# Fitting a minibinder to a DUF5675 domain

The surface covered here is a patch of strands, bordered by loops and helix, on a bacterial DUF5675 domain-containing protein. A 73-residue helical minibinder lies across it.

Target sequence: MTVHDFPRETLTLKRIRSGDDGVFGHLFRSKEQLGVTCEDPWNDNRRGKSCIPTGRYLCVPHSGTKYKGVWEVNGVPGRSAILIHAGYTIDDTQGCILVGQTFGYLSEKPAVLNSRLTLAKLKKLLPDQFILGIQDATNLKPSKE

Starting binder sequence: QTEEEKLKKEIKELYKDLAENYDKMDQEEFDKKAEEIIKEIEKNPKLKEYFDKIIKEGLKDPDAGFEFWKMIQ

The predicted pose of the binder on its target:
Amino acid sequence: MTVHDFPRETLTLKRIRSGDDGVFGHLFRSKEQLGVTCEDPWNDNRRGKSCIPTGRYLCVPHSGTKYKGVWEVNGVPGRSAILIHAGYTIDDTQGCILVGQTFGYLSEKPAVLNSRLTLAKLKKLLPDQFILGIQDATNLKPSKE
Amino acid sequence: QTEEEKLKKEIKELYKDLAENYDKMDQEEFDKKAEEIIKEIEKNPKLKEYFDKIIKEGLKDPDAGFEFWKMIQ
């Protein structure tokens, strides 16, 4: 008899708004919105400059010392040390994923707010490992007149 | 002043120090101050209710969230 693990949790990061000031999205577990996200604009998957490609990624606890209580996103082509961590605007990330409670505005830039509290909440709510599915929905909303 | 305008002004006052000084803070200091603000909001039921409403609206519409917080500064 195989030892059958429970299915890993799957989160969805749905990117809904893109601009030079960041890529912003929703973070879901099933139909429950857990928070919002901020990522760098897409820049050809360049290390340190770009958000990561859409896809499904295994997230695991990060073992570094600078960021405690965060996840590392594994399996990103051509990338390493992609973290889910606390921060506010694209100035706080170099290709990583910032989480927050709501979309906001800080020092002339769109932002995510209450980021550290959101990360702590996720840490209590989520298992050590989960699947992150990243989707791009930035072109699905008609915004014209 | 309406009650909503008073509550908005209270939130603006709570976030004033962060908004003016974020570029002089490291991330840990900023996060600590933000946590303190949330705790203050939670002590006041009317303010918490208003804040939760703003959070909910911003979660649905990024531009609404950006616009509110832009006004707070």

Binder helix 2 meets target Y88, R116 and L117, helix 3 meets target Q33 and T102, and helix 4 covers target R17, F24, F103 and Y105. All structures and binding effects here come from computation, not measurement.

Each variant is built on and compared with the reference, the best design so far. Replacements are always in the binder.

## Helix 4 and the target's strands

Q: I need a binder at least as good as the reference. Is P62->W predicted to clear that bar?

A: No, it falls short. Binder P62 rests against target I16, R17 and F103. With tryptophan, the complex cannot be modelled reliably, so no new contacts explain the result. The starting design stays the reference.

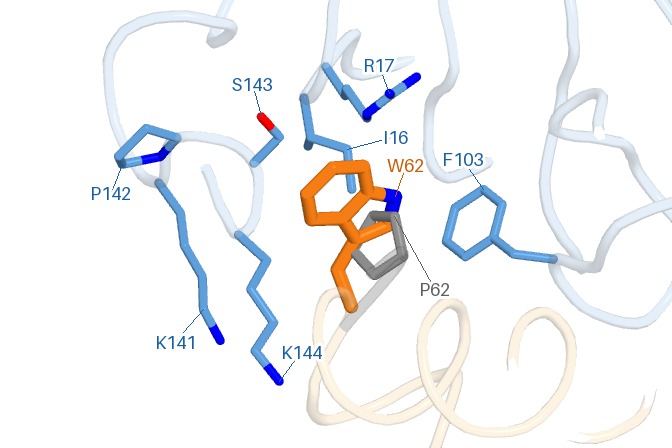
P62->W near target I16, R17 and F103, with the old side chain gray, the new one orange and target residues blue. Dashes in these pictures mark polar contacts in a single prediction; some don't hold up in repeat predictions, and the text doesn't count them.

Q: Is the F66->L variant expected to hold the target more tightly?

A: Seemingly not; its predicted grip loosens. Binder F66, in helix 4, lies against target R17, F24, F103 and P110, while the leucine variant finds no dependable placement. A flat aromatic ring may suit this surface better than a branched chain.

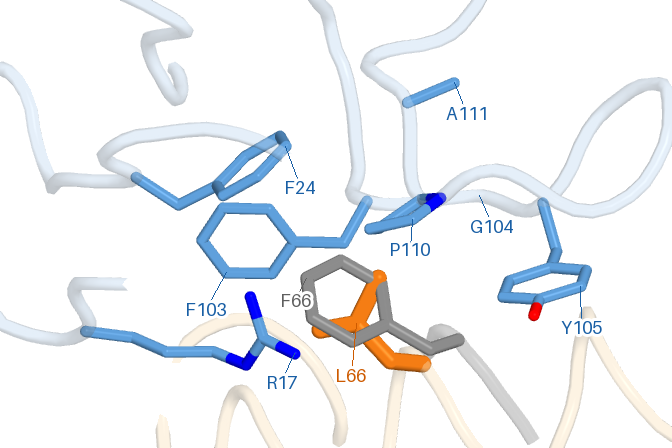
F66->L near target R17, F24, F103 and P110.

## Helix 2, the tail and the target's loops

Q: Is F30->W a predicted upgrade for binding?

A: No, it's a sideways move, and F30 stays. Either ring at this helix 2 position leans on target Y88 and L106. The larger one apparently fits but finds nothing more to touch.

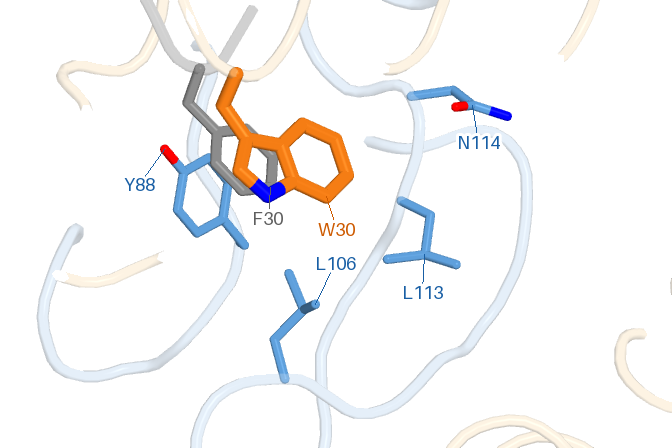
F30->W beside target Y88 and L106.

Q: Is D31->Y + Q73->F likely to harm predicted binding?

A: No, it is likely very beneficial, and becomes the reference. In helix 2, D31 hydrogen-bonds to target Y88 and touches R116; Y31 packs against target A86, Y88 and R116 and hydrogen-bonds to the G87 backbone. At the binder's tail, Q73 contacts target Y105 and bonds to its backbone, whereas F73 rests on target L106.

Elsewhere, binder Q27 gains a hydrogen bond to target D92, binder E28 a salt bridge to target R116, and binder G58 a backbone-to-backbone bond with target F103. Binder L59 loses its backbone bond to target H26. Added aromatic packing may reseat the binder, but neither replacement can be credited alone.

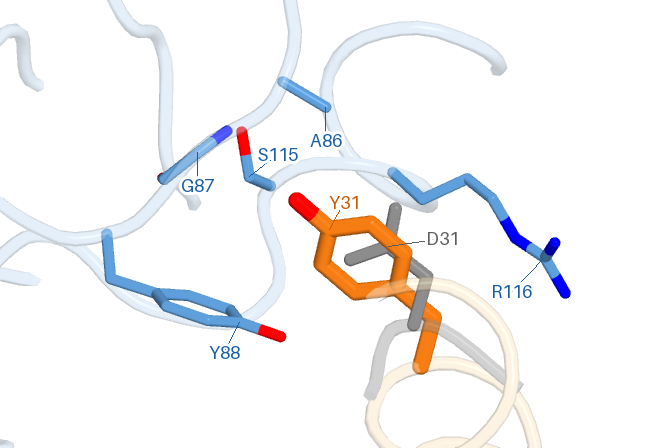
D31->Y among target A86, G87, Y88 and R116.

Q: Is Q27->E predicted to be deleterious to binding?

A: Yes, severely, so Q27 stays. This helix 2 glutamine touches target Y88 and hydrogen-bonds to D92; glutamate touches target R116 instead. Binder Y31 loses target G87 and Y88, and binder E35 its salt bridge to R116, although binder L59 regains target H26. The likely cause is losing the amide, which can donate a hydrogen bond to an aspartate that would repel glutamate.

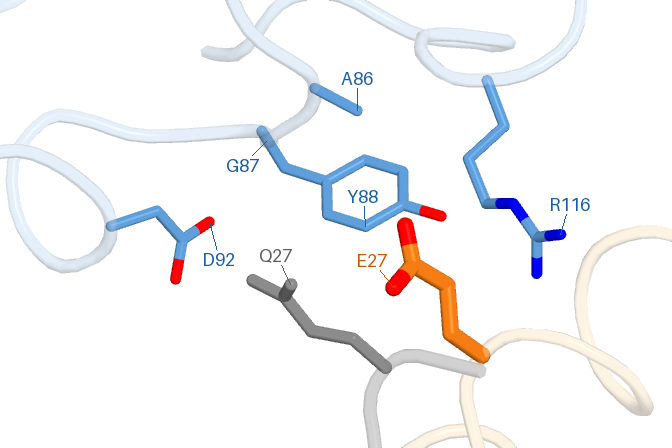
Q27->E near target Y88, D92 and R116.

## The flanks around target F24 and R116

Q: How is predicted binding affected by P62->W in the present reference?

A: Positively, and the variant becomes the reference. Binder P62 touches only target I16 and F103, while W62 also reaches R17, F24 and P110. Binder F66 shifts from target F24 and F103 to Y105, and the backbone bond to target H26 passes from binder K60 to L59. The same replacement hurt the starting design, so its value apparently depends on the rest of the binder.

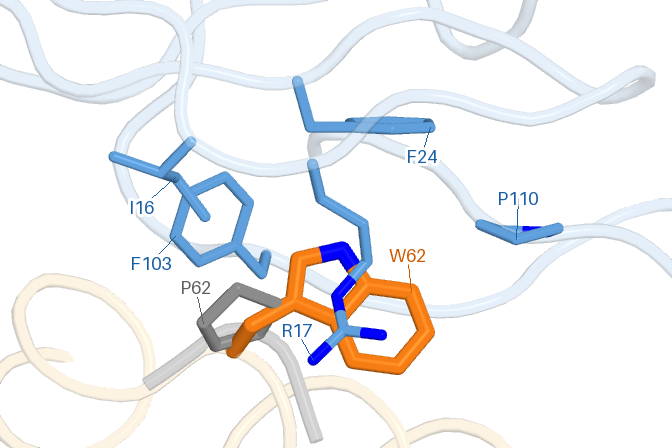
P62->W among target I16, R17, F24, F103 and P110.

Q: Is the E28->Y variant expected to be at least as good as the reference?

A: No, it falls far short. Binder E28, in helix 2, forms a salt bridge with target R116, which tyrosine only grazes. Lost negative charge or added bulk could be responsible; the contacts do not say which.

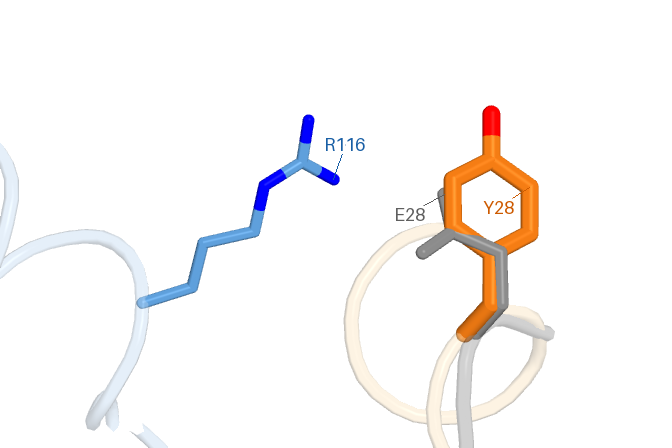
E28->Y near target R116.

Q: Does the Q27->V variant hold on more tightly in the model?

A: Seemingly not; its grip loosens sharply. Valine gives up the glutamine's packing on target Y88 and hydrogen bond to D92, scarcely reaching the latter. Binder L59 also loses its bond to target H26. As with glutamate, the missing amide is a plausible cause.

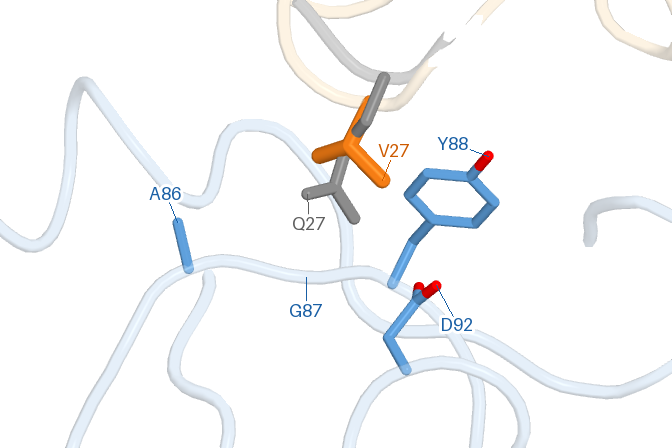
Q27->V near target Y88 and D92.

## Helix 3 and the surrounding contacts

Q: Is G58->H + D63->S a predicted upgrade?

A: No, it's a large downgrade. In helix 3, G58 bonds backbone to backbone with target F103; H58 hydrogen-bonds to target T102 instead. Binder position 63, in helix 4, makes no lasting contact as either residue. Glycine may allow a close approach that histidine blocks, though the serine could share the blame.

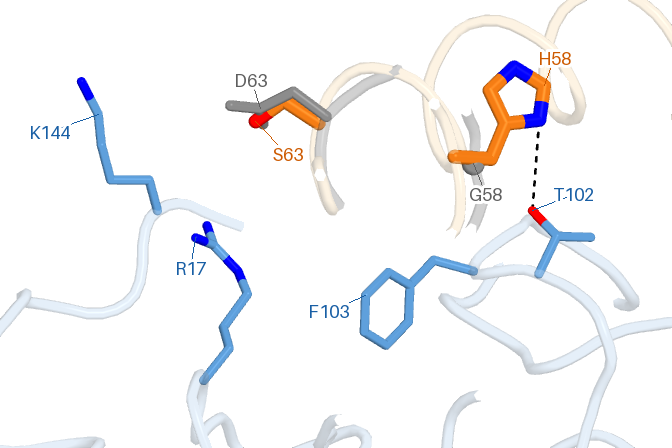
G58->H + D63->S near target R17, T102 and F103.

Q: Is I55->D likely to harm modelled binding?

A: Yes, likely very harmful. Binder I55, in helix 3, packs against target Q101 and T102. Aspartate touches and hydrogen-bonds to Q101 but leaves T102. A new polar bond apparently cannot replace isoleucine's nonpolar fit.

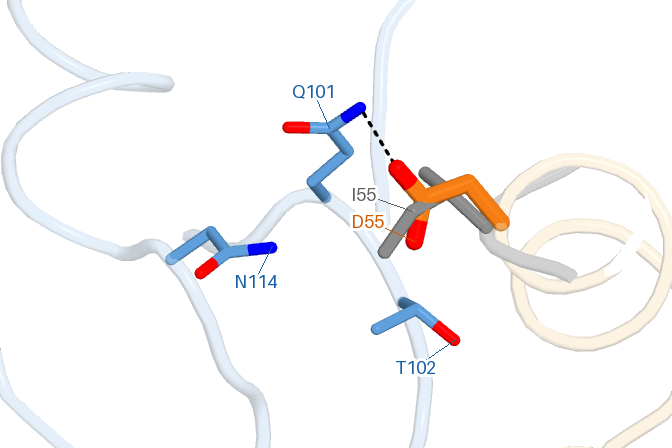
I55->D beside target Q101 and T102.

Q: Is E28->D predicted to be deleterious?

A: No, it is neutral, and E28 stays. The shorter side chain loses the salt bridge and only brushes target R116. Tyrosine loses that bridge too and fares far worse, suggesting that negative charge or modest size matters more than the bridge itself.

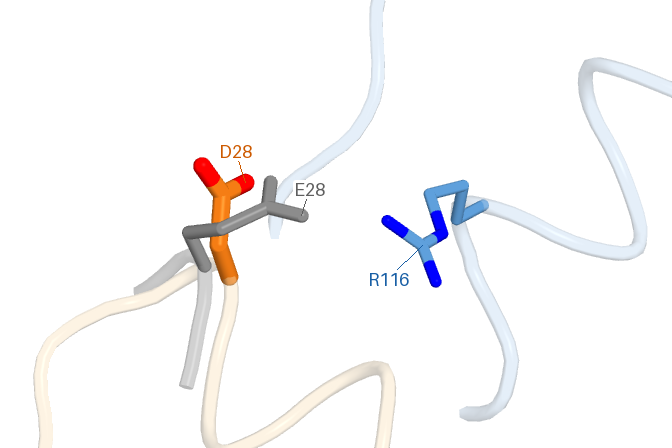
E28->D near target R116.

Q: How is computed binding affected by L59->F?

A: It isn't, really, so the reference stands. Binder L59, in helix 3, touches target Q33 and G35, and its backbone bonds to H26. F59 adds target L34 and moves the backbone bond to Q33. Binder D63 gains a salt bridge to target R17, but binder Q27 leaves target Y88 and binder W62 leaves target I16. The gains and losses may cancel.

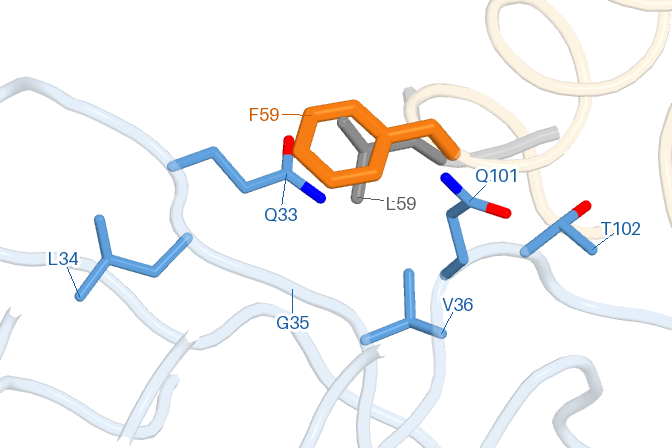
L59->F along target Q33, L34 and G35.

Q: Is F73->Y predicted to at least equal the reference?

A: Yes, it matches it, and F73 stays. Both rings at the binder's tail rest on target L106, and the added hydroxyl finds no target partner. A new salt bridge from binder D63 to target K144 brings no evident benefit.

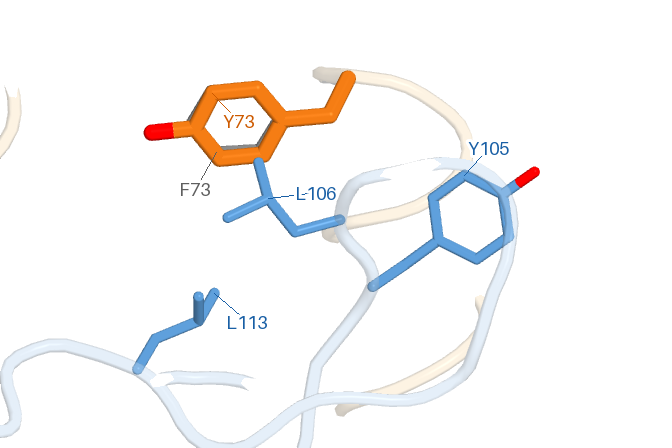
F73->Y beside target Y105 and L106.

Q: Is the W62->T variant expected to grip more tightly?

A: Seemingly not; it is predicted to grip far more loosely. In helix 4, threonine keeps target I16 and F103 but loses R17, F24 and P110. Binder F66 moves from target Y105 to R17 and F24, binder Y31 picks up target S115, and binder G58 loses its bond to target F103. In this setting, a small side chain probably leaves the patch underfilled.

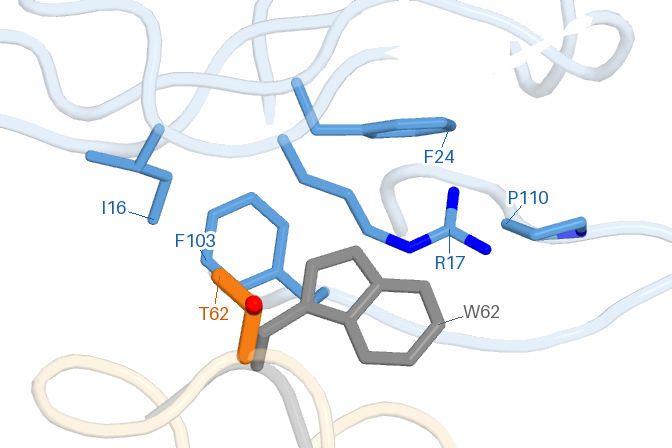
W62->T among target I16, R17, F24, F103 and P110.

Q: Is L59->Q a predicted upgrade over the reference?

A: Yes, it's an upgrade, and becomes the reference. Glutamine keeps leucine's contacts with target Q33 and G35, adds V36, and hydrogen-bonds to the target Q101 backbone. Its own backbone bond moves from target H26 to Q33, and the backbone of binder G58 gains a bond to target T102. Phenylalanine also bonds to Q33 without benefit, so the amide's reach to Q101 may be the difference.

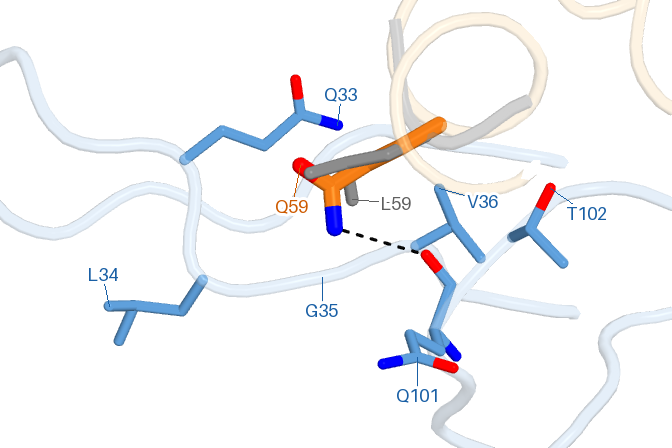
L59->Q among target Q33, G35, V36 and Q101.

## Across the binding helices

Q: Is E35->T + F66->M likely to harm predicted binding?

A: Yes, likely harmful, so neither is kept. In helix 2, E35 forms a salt bridge with target R116 and touches L117, while T35 holds no stable contact. In helix 4, M66 keeps target P110 but trades Y105 for F103 and G104. Binder Q59 also loses target V36. The lost charge, the lost ring or both could be responsible.

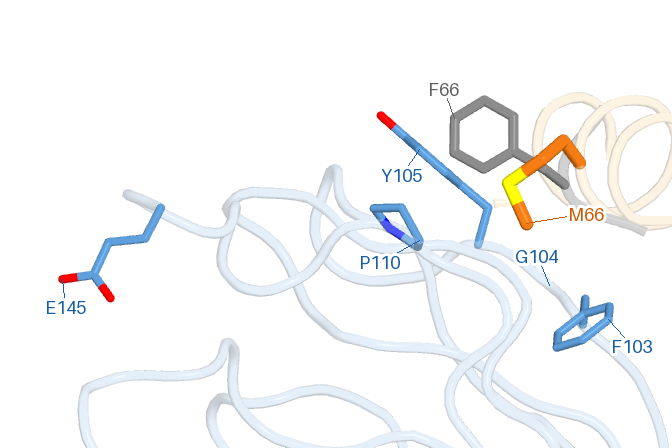
F66->M near target F103, G104, Y105 and P110.

Q: Is I55->P deleterious to computed binding?

A: Yes, severely. Where binder I55 sits against target Q101 and T102, the proline variant yields no trustworthy complex. Proline lacks a backbone NH and may distort helix 3, besides removing isoleucine's packing.

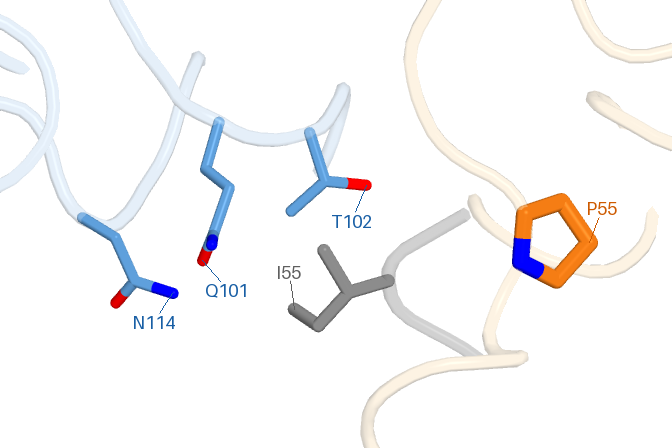
I55->P near target Q101 and T102, with the variant laid onto the reference's pose.

Q: How is predicted binding affected by F66->Y?

A: Hardly at all, and F66 stays. Both helix 4 rings lie against target Y105 and P110. Since the leucine and methionine variants lose ground, the ring may be what counts, although methionine was never tried alone.

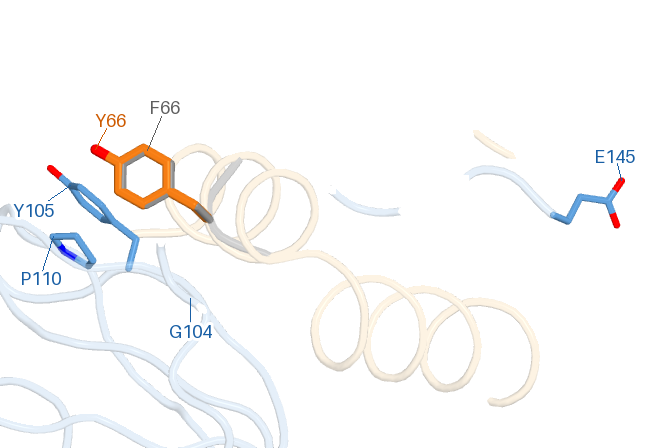
F66->Y beside target Y105 and P110.

Q: I need to at least match the reference. Is E28->Y + F30->W predicted to do so?

A: No, it falls short. In helix 2, Y28 again trades the salt bridge for a glancing touch on target R116, while W30 keeps target Y88 and L106. Binder F73 gains target Y105, but binder Y22 loses its hydrogen bond to the target S107 backbone. The earlier single replacements point to Y28 as the likelier cause.

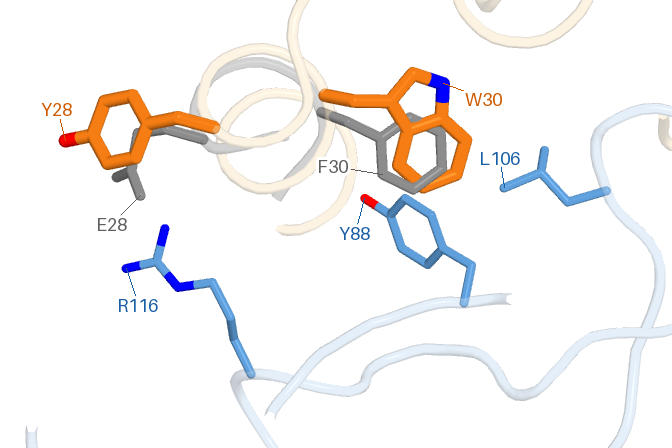
E28->Y + F30->W near target Y88, L106 and R116.

## What this target wants

The best design carries D31->Y + L59->Q + P62->W + Q73->F and is predicted to bind far better than the starting binder.

Final binder sequence: QTEEEKLKKEIKELYKDLAENYDKMDQEEFYKKAEEIIKEIEKNPKLKEYFDKIIKEGQKDWDAGFEFWKMIF

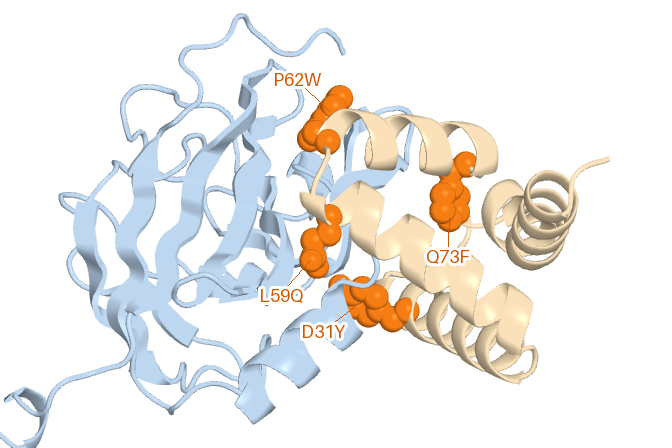
The whole final complex, with the target pale blue, the binder pale orange and side chains that differ from the start as orange spheres.

The predictions favor aromatic side chains across the interface. Binder Y31 covers target Y88 and R116 and binder F73 meets target L106, a benefit seen only as a pair. With them present, binder W62 suits target R17, F24, F103 and P110. Binder positions 66 and 73 accept phenylalanine or tyrosine, and 30 phenylalanine or tryptophan. Binder Y22, W69 and K70 also contact the target's Y105 to S107 stretch, but were never varied.

In helix 3, the predictions favor nonpolar I55 against target Q101 and T102, and an amide at 59 that reaches the Q101 backbone. In helix 2, they favor an acid at 28 near target R116 and glutamine at 27, although Q27 has no steady contact in the final model. Binder G58 and E35 look worth keeping, on evidence from paired replacements only.

They disfavor glutamate or valine at binder position 27, tyrosine at 28, aspartate or proline at 55, threonine at 62 and, less certainly, non-aromatic side chains at 66.